Client: Which surface of the target does the binder cover?

Consultant: A largely acidic face with exposed hydrophobic side chains, on a DUF1642 domain-containing protein from Bacillales. All the structures and binding outcomes we discuss come from computation, and none is a measurement.

Client: The target sequence is: MKKKVLVKLNDLIGEIEIQIDETFTYINTQTGEIITLSREEMRAAEDEGPLENYPDWQRENIEKAIQIIEDENEVYLDFTLRNGFHEYEIIEEFIGTISDTEVRKELFGVIQGRGAFRRFKDGIREHEVETQWYEFKEKKLRELVIEWCEENGLAIEE

The starting binder is: MISLDERLSPRELIDIYRDVIREVEEADPNSPLEAIMESLADIFEDAMGRGDAELAQRALARMRMFLDDYLRRRR

Co-folded model of the target and the binder:
Amino acid sequence: MKKKVLVKLNDLIGEIEIQIDETFTYINTQTGEIITLSREEMRAAEDEGPLENYPDWQRENIEKAIQIIEDENEVYLDFTLRNGFHEYEIIEEFIGTISDTEVRKELFGVIQGRGAFRRFKDGIREHEVETQWYEFKEKKLRELVIEWCEENGLAIEE
Amino acid sequence: MISLDERLSPRELIDIYRDVIREVEEADPNSPLEAIMESLADIFEDAMGRGDAELAQRALARMRMFLDDYLRRRR
Repeated sequence: MKKKVLVKLNDLIGEIEIQIDETFTYINTQTGEIITLSREEMRAAEDEGPLENYPDWQRENIEKAIQIIEDENEVYLDFTLRNGFHEYEIIEEFIGTISDTEVRKELFGVIQGRGAFRRFKDGIREHEVETQWYEFKEKKLRELVIEWCEENGLAIEE
Repeated sequence: MISLDERLSPRELIDIYRDVIREVEEADPNSPLEAIMESLADIFEDAMGRGDAELAQRALARMRMFLDDYLRRRR
């Protein structure tokens, strides 16, 4: 009987909430470790050059990056959900749940075009639905991460 | 060589990051670091305002990662 590896749910949610192009997130499917590497650490691992100019903590990350690049046994899994998260669509879905028609229409209006996220943040504060938004977002992120983990054979530690 | 101390308060760390952003802007105006650090600082302040300590700590750790990477390149 094969035992599923536990991965911390809140850590995966955190990786989605900090979406920046300069990091790469992997999961060690044997230990449940979540590994986030910088673009420089991945580049250094690909270059196979001397590591003596890196601090100890970064050398450790580059060594993990090398293991990930050389992995031929599907030990490391790319956390692809992080790249596929579309906050704008979640915002639209949230606005659609608002029962007050005037608030809903205004919020749909403010998210059109450039600056949508900033104006949305201002709007939910103005209309006093900020708490509802973050509860909705948290629930949605939990559902997405749990589903992704099930599809990839991982168990969740809460 | 500048070494960031984990014991600094979050406010002190953000002040250091903002000083680095000004330096980056002068040295390499095409660097994405300013936008990255501003985004991380915004995430941090929002998380603190909501009491999400885990997200706040994650944002600070990510800021430290990019700052350390920048300081290494300067040598």

How do they meet?

Consultant: The binder's second and third helices cover target Ile18 and Ile20. Binder arginines pair with target Asp11, Glu15 and Glu40, while target Trp57 and Tyr134 flank the site.

Client: The first candidate has Val20Ile and Asp68Asn. Are they harmful or helpful?

Consultant: Neither, apparently: predicted binding stays about the same. Binder position 20 makes no lasting target contact with either side chain, and position 68 rests against target Trp57 with or without its charge. The starting design remains the running best.

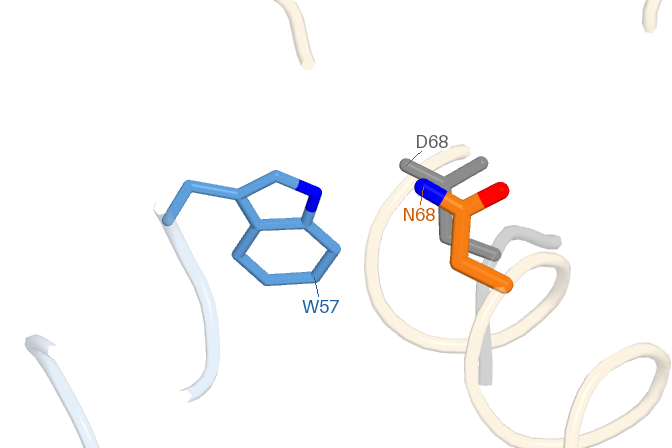
Binder mutation Asp68Asn beside target Trp57, with the old side chain gray, the new one orange and target residues blue. Only one of the repeated predictions is pictured each time, with dashes for its possible hydrogen bonds; only those that persist from model to model count as bonds in the text.

Client: Will Arg62Lys let the binder engage the target more strongly?

Consultant: No, less strongly, by prediction. Arg62, in the third helix, forms a salt bridge with target Glu15 and lies against Ile18. With lysine, the binder cannot be placed reliably. Positive charge alone seems insufficient, so arginine's reach and broad, hydrogen-bonding tip may matter.

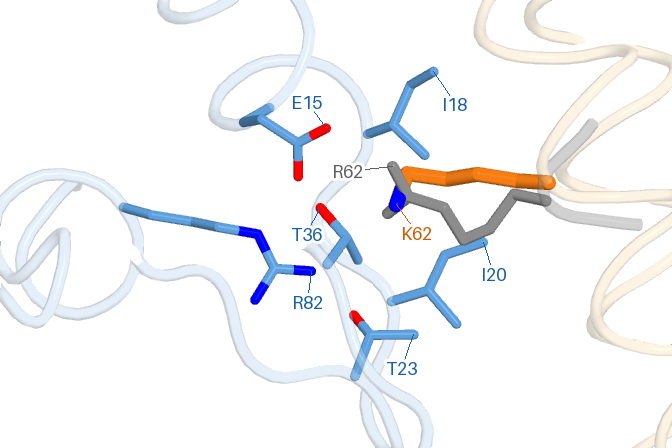
Binder mutation Arg62Lys with target Glu15, Ile18 and Arg82.

Client: What is the expected binding outcome of Asp69Ile?

Consultant: Probably improved binding. Asp69, late in the third helix, holds a negative charge against target Glu40. Isoleucine touches both Glu40 and target Trp57, plausibly exchanging repulsion for hydrophobic contact. Although binder Asp46 loses its hydrogen bond to target Tyr134, this candidate becomes the running best.

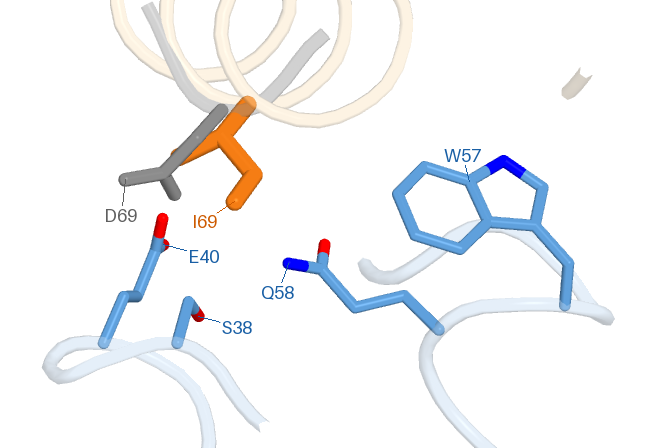
Binder mutation Asp69Ile with target Glu40 and Trp57.

Client: Are Glu54Thr and Leu55Tyr together harmful or helpful?

Consultant: Very harmful, the predictions suggest. Early in the third helix, Glu54 sits near the similarly charged target Asp11, and Leu55 nestles against target Glu17 and Ile18. The candidate has no dependable bound arrangement. Tyrosine may be too bulky, though this pair cannot separate the two effects.

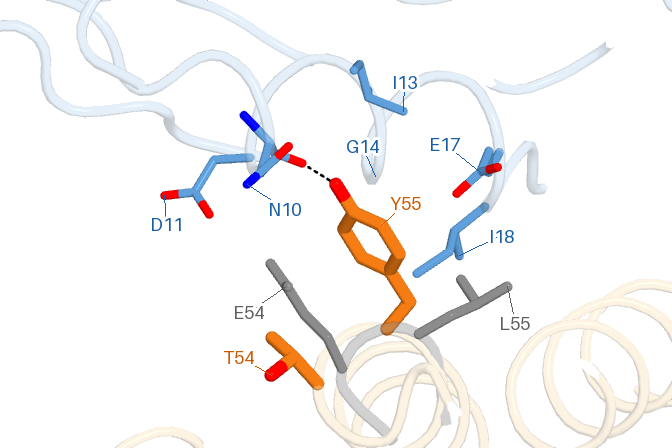
Binder mutations Leu55Tyr and Glu54Thr with target Asp11, Glu17 and Ile18.

Client: Will Glu38Asp with Gly49Arg let the binder engage more strongly?

Consultant: Yes, more strongly, according to the predictions. Neither second-helix position has a persistent target contact beforehand, and Asp38 still has none. Arg49, however, forms a salt bridge with target Glu130 and lies along Arg125 despite their shared charge. That is a plausible source of the gain, though it is not isolated. Both mutations join the running best.

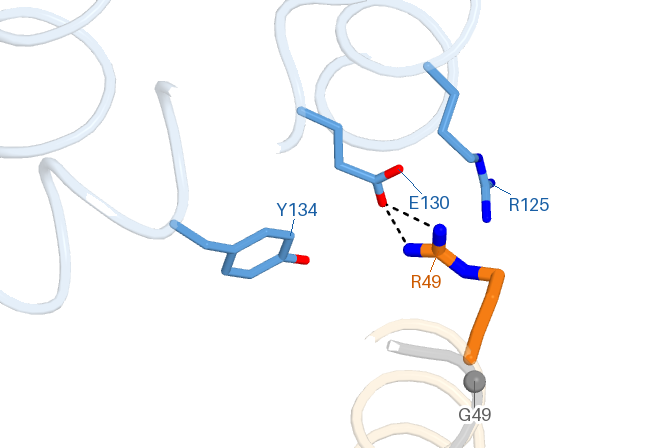
Binder mutation Gly49Arg with target Arg125, Glu130 and Tyr134.

Client: What is the expected outcome of Arg58Leu with Arg62His?

Consultant: Probably greatly diminished binding. Arg58, in the third helix, pairs with target Asp11, hydrogen-bonds to the Asn10 backbone and covers Gly14 and Ile18, while Arg62 pairs with target Glu15. With both replaced, no credible complex emerges. The likely reason is that neither leucine nor a mostly neutral histidine offsets this acidic helix's charge.

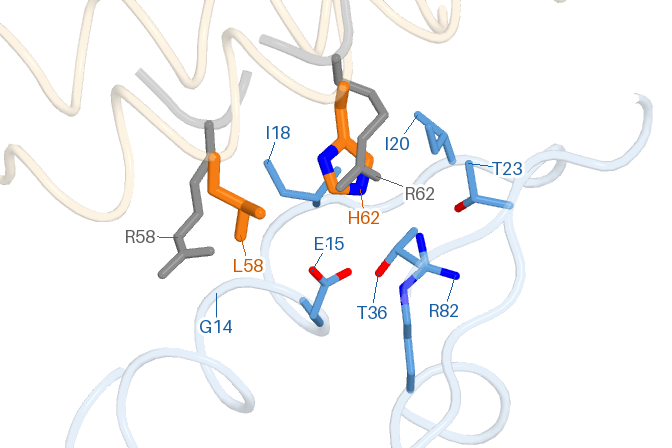
Binder mutations Arg62His and Arg58Leu with target Gly14, Glu15 and Ile18.

Client: Is Leu40Gly with Arg49Tyr harmful or helpful?

Consultant: Harmful, it appears from the predictions. Leu40, in the second helix, leans on target Ile20, which glycine only grazes. Tyr49 still meets target Arg125 but gives up the salt bridge to Glu130, and binder Asp46 loses its pairing with target Lys121. Glycine also tends to destabilize helices, so either mutation could be responsible.

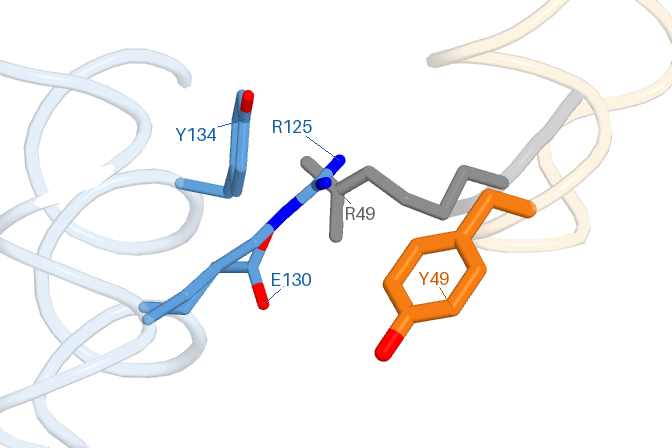
Binder mutation Arg49Tyr with target Arg125, Glu130 and Tyr134.

Client: Will Phe66Arg make the binder engage more strongly?

Consultant: No, weaker binding is predicted. Phe66, in the third helix, spreads its ring over target Ile20, Glu22 and Thr23. Arginine merely brushes Ile20 and Asp21, and binder Ile36 loses touch with target Glu22. Despite the nearby acids, this spot seems to prefer a nonpolar ring to a positive charge.

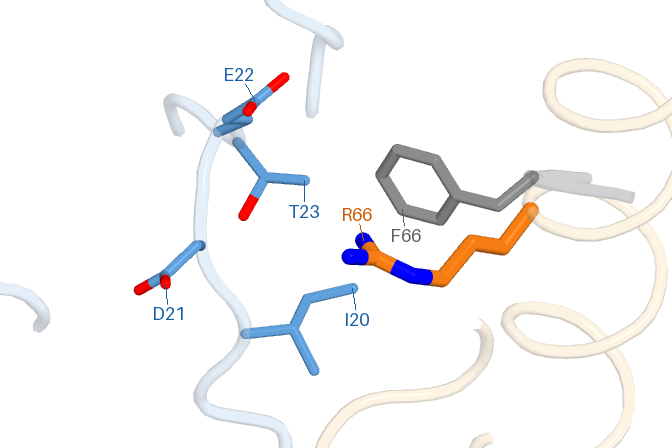
Binder mutation Phe66Arg with target Ile20, Asp21, Glu22 and Thr23.

Client: What outcome is expected when Met1Pro accompanies Phe66Arg?

Consultant: Probably much weaker binding than the running best. There, the binder's terminal Met1 touches target Trp57, and Phe66 covers the patch around target Ile20. This candidate has no trustworthy docked position. The drop exceeds that for Phe66Arg alone, suggesting that proline adds a cost.

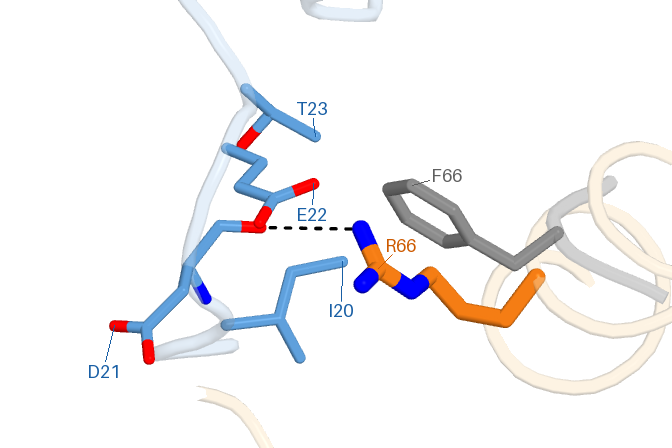
Binder mutation Phe66Arg with target Ile20, Asp21, Glu22 and Thr23.

Client: Is Met1Pro with Glu54Asp harmful or helpful?

Consultant: Harmful, apparently, for predicted binding. Proline lacks methionine's contact with target Trp57. The shorter Asp54 avoids the like charge of target Asp11 but finds no partner, and binder Arg72 loses its salt bridge to target Glu40. Those losses may outweigh the relief from repulsion.

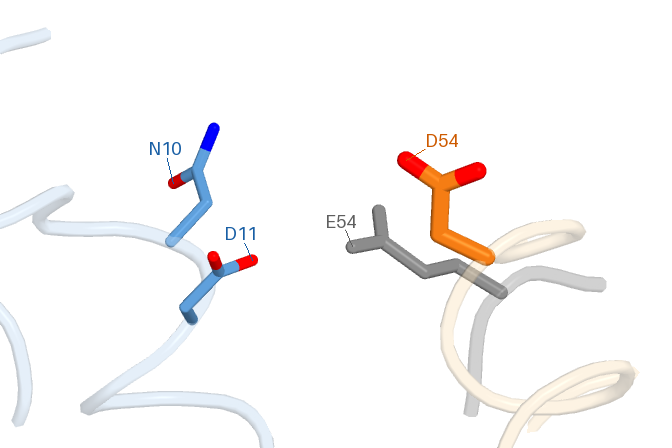
Binder mutation Glu54Asp with target Asn10 and Asp11.

Client: Will Arg58His on its own strengthen engagement?

Consultant: No, the binder is expected to hold less strongly. Histidine still touches target Asp11, Gly14 and Ile18, and it hydrogen-bonds to Glu15. But arginine's salt bridge to Asp11 and its bond to the Asn10 backbone are gone. Filling the space seems a poor substitute for a long, charged side chain.

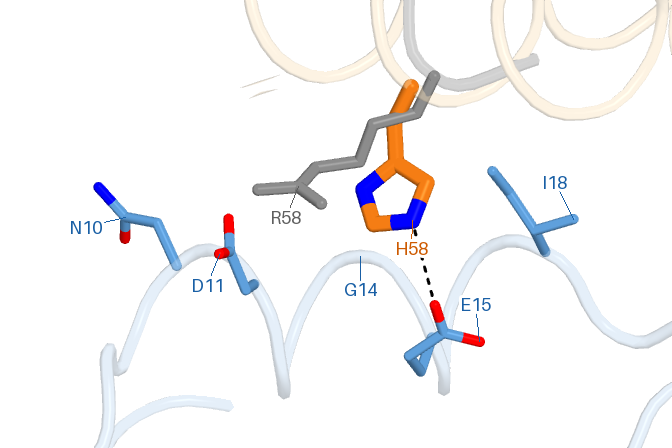
Binder mutation Arg58His with target Asn10, Asp11, Gly14, Glu15 and Ile18.

Client: What is the expected outcome of Arg58Lys with Arg62Tyr?

Consultant: Probably diminished binding. Lys58 pairs with target Glu15, abandoning Asp11 and the Asn10 backbone. Tyr62 touches target Ile18 and Thr36 and offers Glu15 a hydrogen bond in place of arginine's salt bridge. Both new residues converge on Glu15, and leaving Asp11 without its partner may explain the decline.

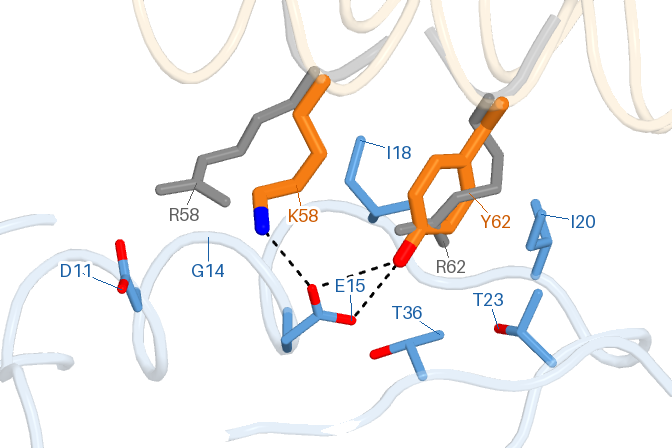
Binder mutations Arg62Tyr and Arg58Lys with target Asp11, Glu15, Ile18 and Thr36.

Client: Is Leu55Phe harmful or helpful?

Consultant: Severely harmful, by prediction. Leucine fits against target Glu17 and Ile18, whereas phenylalanine leaves the binder's placement unresolved. The earlier candidate with tyrosine here behaves similarly, so I infer that the space is too tight for an aromatic ring.

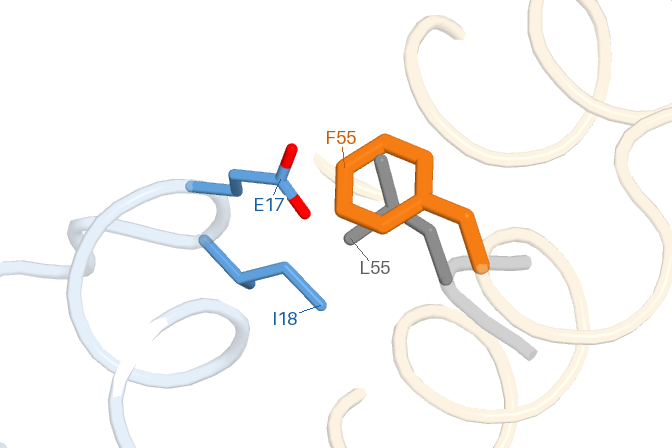
Binder mutation Leu55Phe with target Glu17 and Ile18.

Client: Will Arg62His with Arg72His let the binder engage more strongly?

Consultant: No, less strongly in the modelled complex. His62 stays against target Ile18 but loses the salt bridge to Glu15. In the binder's tail, Arg72 pairs with target Glu40, hydrogen-bonds to Gln58 and touches Tyr54. His72 keeps only Tyr54, adding Pro55 and a bond to the Asn53 backbone. These neutral contacts apparently do not repay the lost charge pairing.

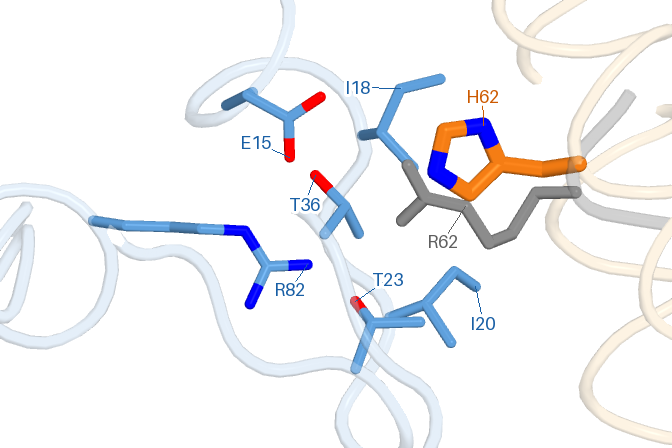
Binder mutation Arg62His with target Glu15, Ile18 and Arg82.

Client: What binding outcome is expected for Phe66Tyr?

Consultant: Probably reduced binding. Tyrosine hydrogen-bonds to the backbone of target Glu22 and still touches Thr23, but it loses phenylalanine's close fit against Ile20 and Glu22. As with arginine, a polar group seems to draw this side chain off the hydrophobic patch.

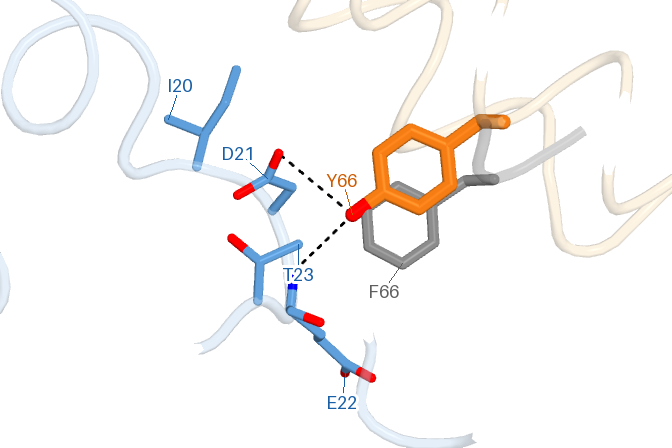
Binder mutation Phe66Tyr with target Ile20, Glu22 and Thr23.

Client: Are Ile2Leu and Ile21Glu harmful or helpful?

Consultant: Helpful, the predictions indicate. Position 2 is in the binder's opening loop and position 21 in its first helix, and neither contacts the target consistently, before or after. Elsewhere, binder Met65 gains contact with target Ser38 and binder Asp68 with target Trp57, while binder Met1 leaves Trp57 and binder Leu55 leaves target Ile18. These shifts do not clearly explain the gain. Both mutations enter the running best.

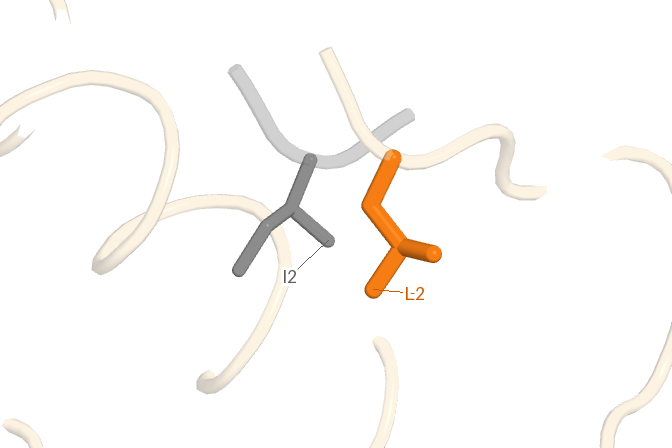
Binder mutation Ile2Leu, with no target residue near enough to be drawn.

Client: Will Arg50Gln with Arg73Glu strengthen engagement?

Consultant: No, it is predicted to weaken. Position 50, at the end of the second helix, rests on target Tyr134 either way. In the tail, Arg73 hydrogen-bonds to the backbone of target Trp57, whereas Glu73 loses that bond and brings negative charge near target Glu40. Repulsion is a plausible cause, though Arg50Gln may contribute.

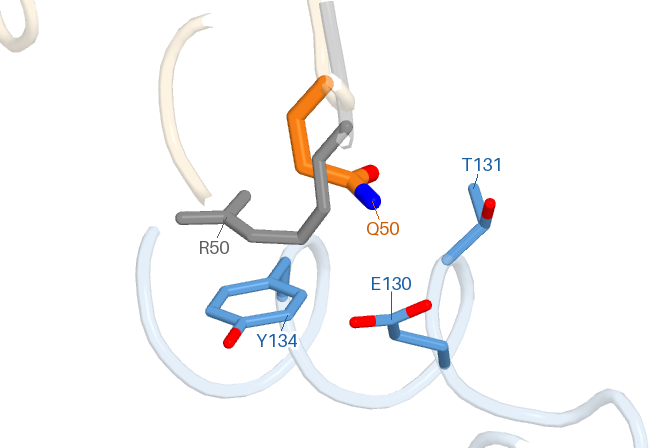
Binder mutation Arg50Gln with target Glu130, Thr131 and Tyr134.

Client: Which design is best overall?

Consultant: The one carrying Ile2Leu, Ile21Glu, Glu38Asp, Gly49Arg and Asp69Ile. It is predicted to bind far better than the start, with a confidently modelled interface. Its sequence is: MLSLDERLSPRELIDIYRDVEREVEEADPNSPLEAIMDSLADIFEDAMRRGDAELAQRALARMRMFLDIYLRRRR

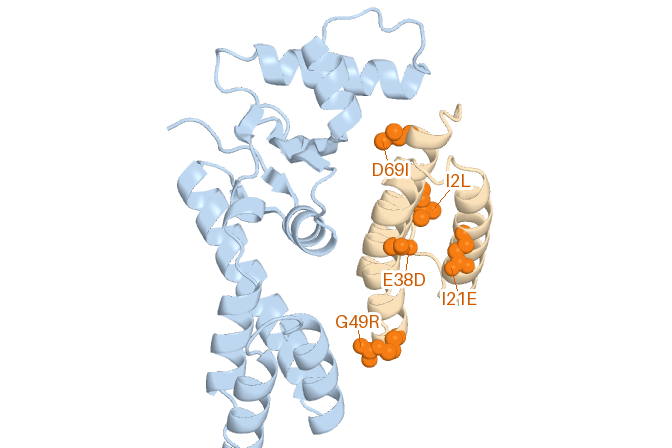
The final complex, with the target pale blue, the binder pale orange and side chains that differ from the start as orange spheres.

Client: So what does this target want from a binder?

Consultant: The predictions favor a snug hydrophobic center bordered by arginines. In the center, binder Leu40 and Phe66 cover target Ile20, binder Ile43 meets target Ile18, and binder Leu55 fits beside target Glu17. Toward the edge, nonpolar binder Ile69 suits target Trp57. For charge pairing, they favor binder Arg58 at target Asp11, binder Arg62 at target Glu15 and, less certainly, binder Arg49 at target Glu130.

They disfavor aromatic rings at binder position 55, polar groups at 66, substitutes for the arginines at 58 and 62, and acidic side chains near target Glu40. Glycine at binder position 40 and proline at position 1 also look unfavorable, though each appears only alongside another mutation.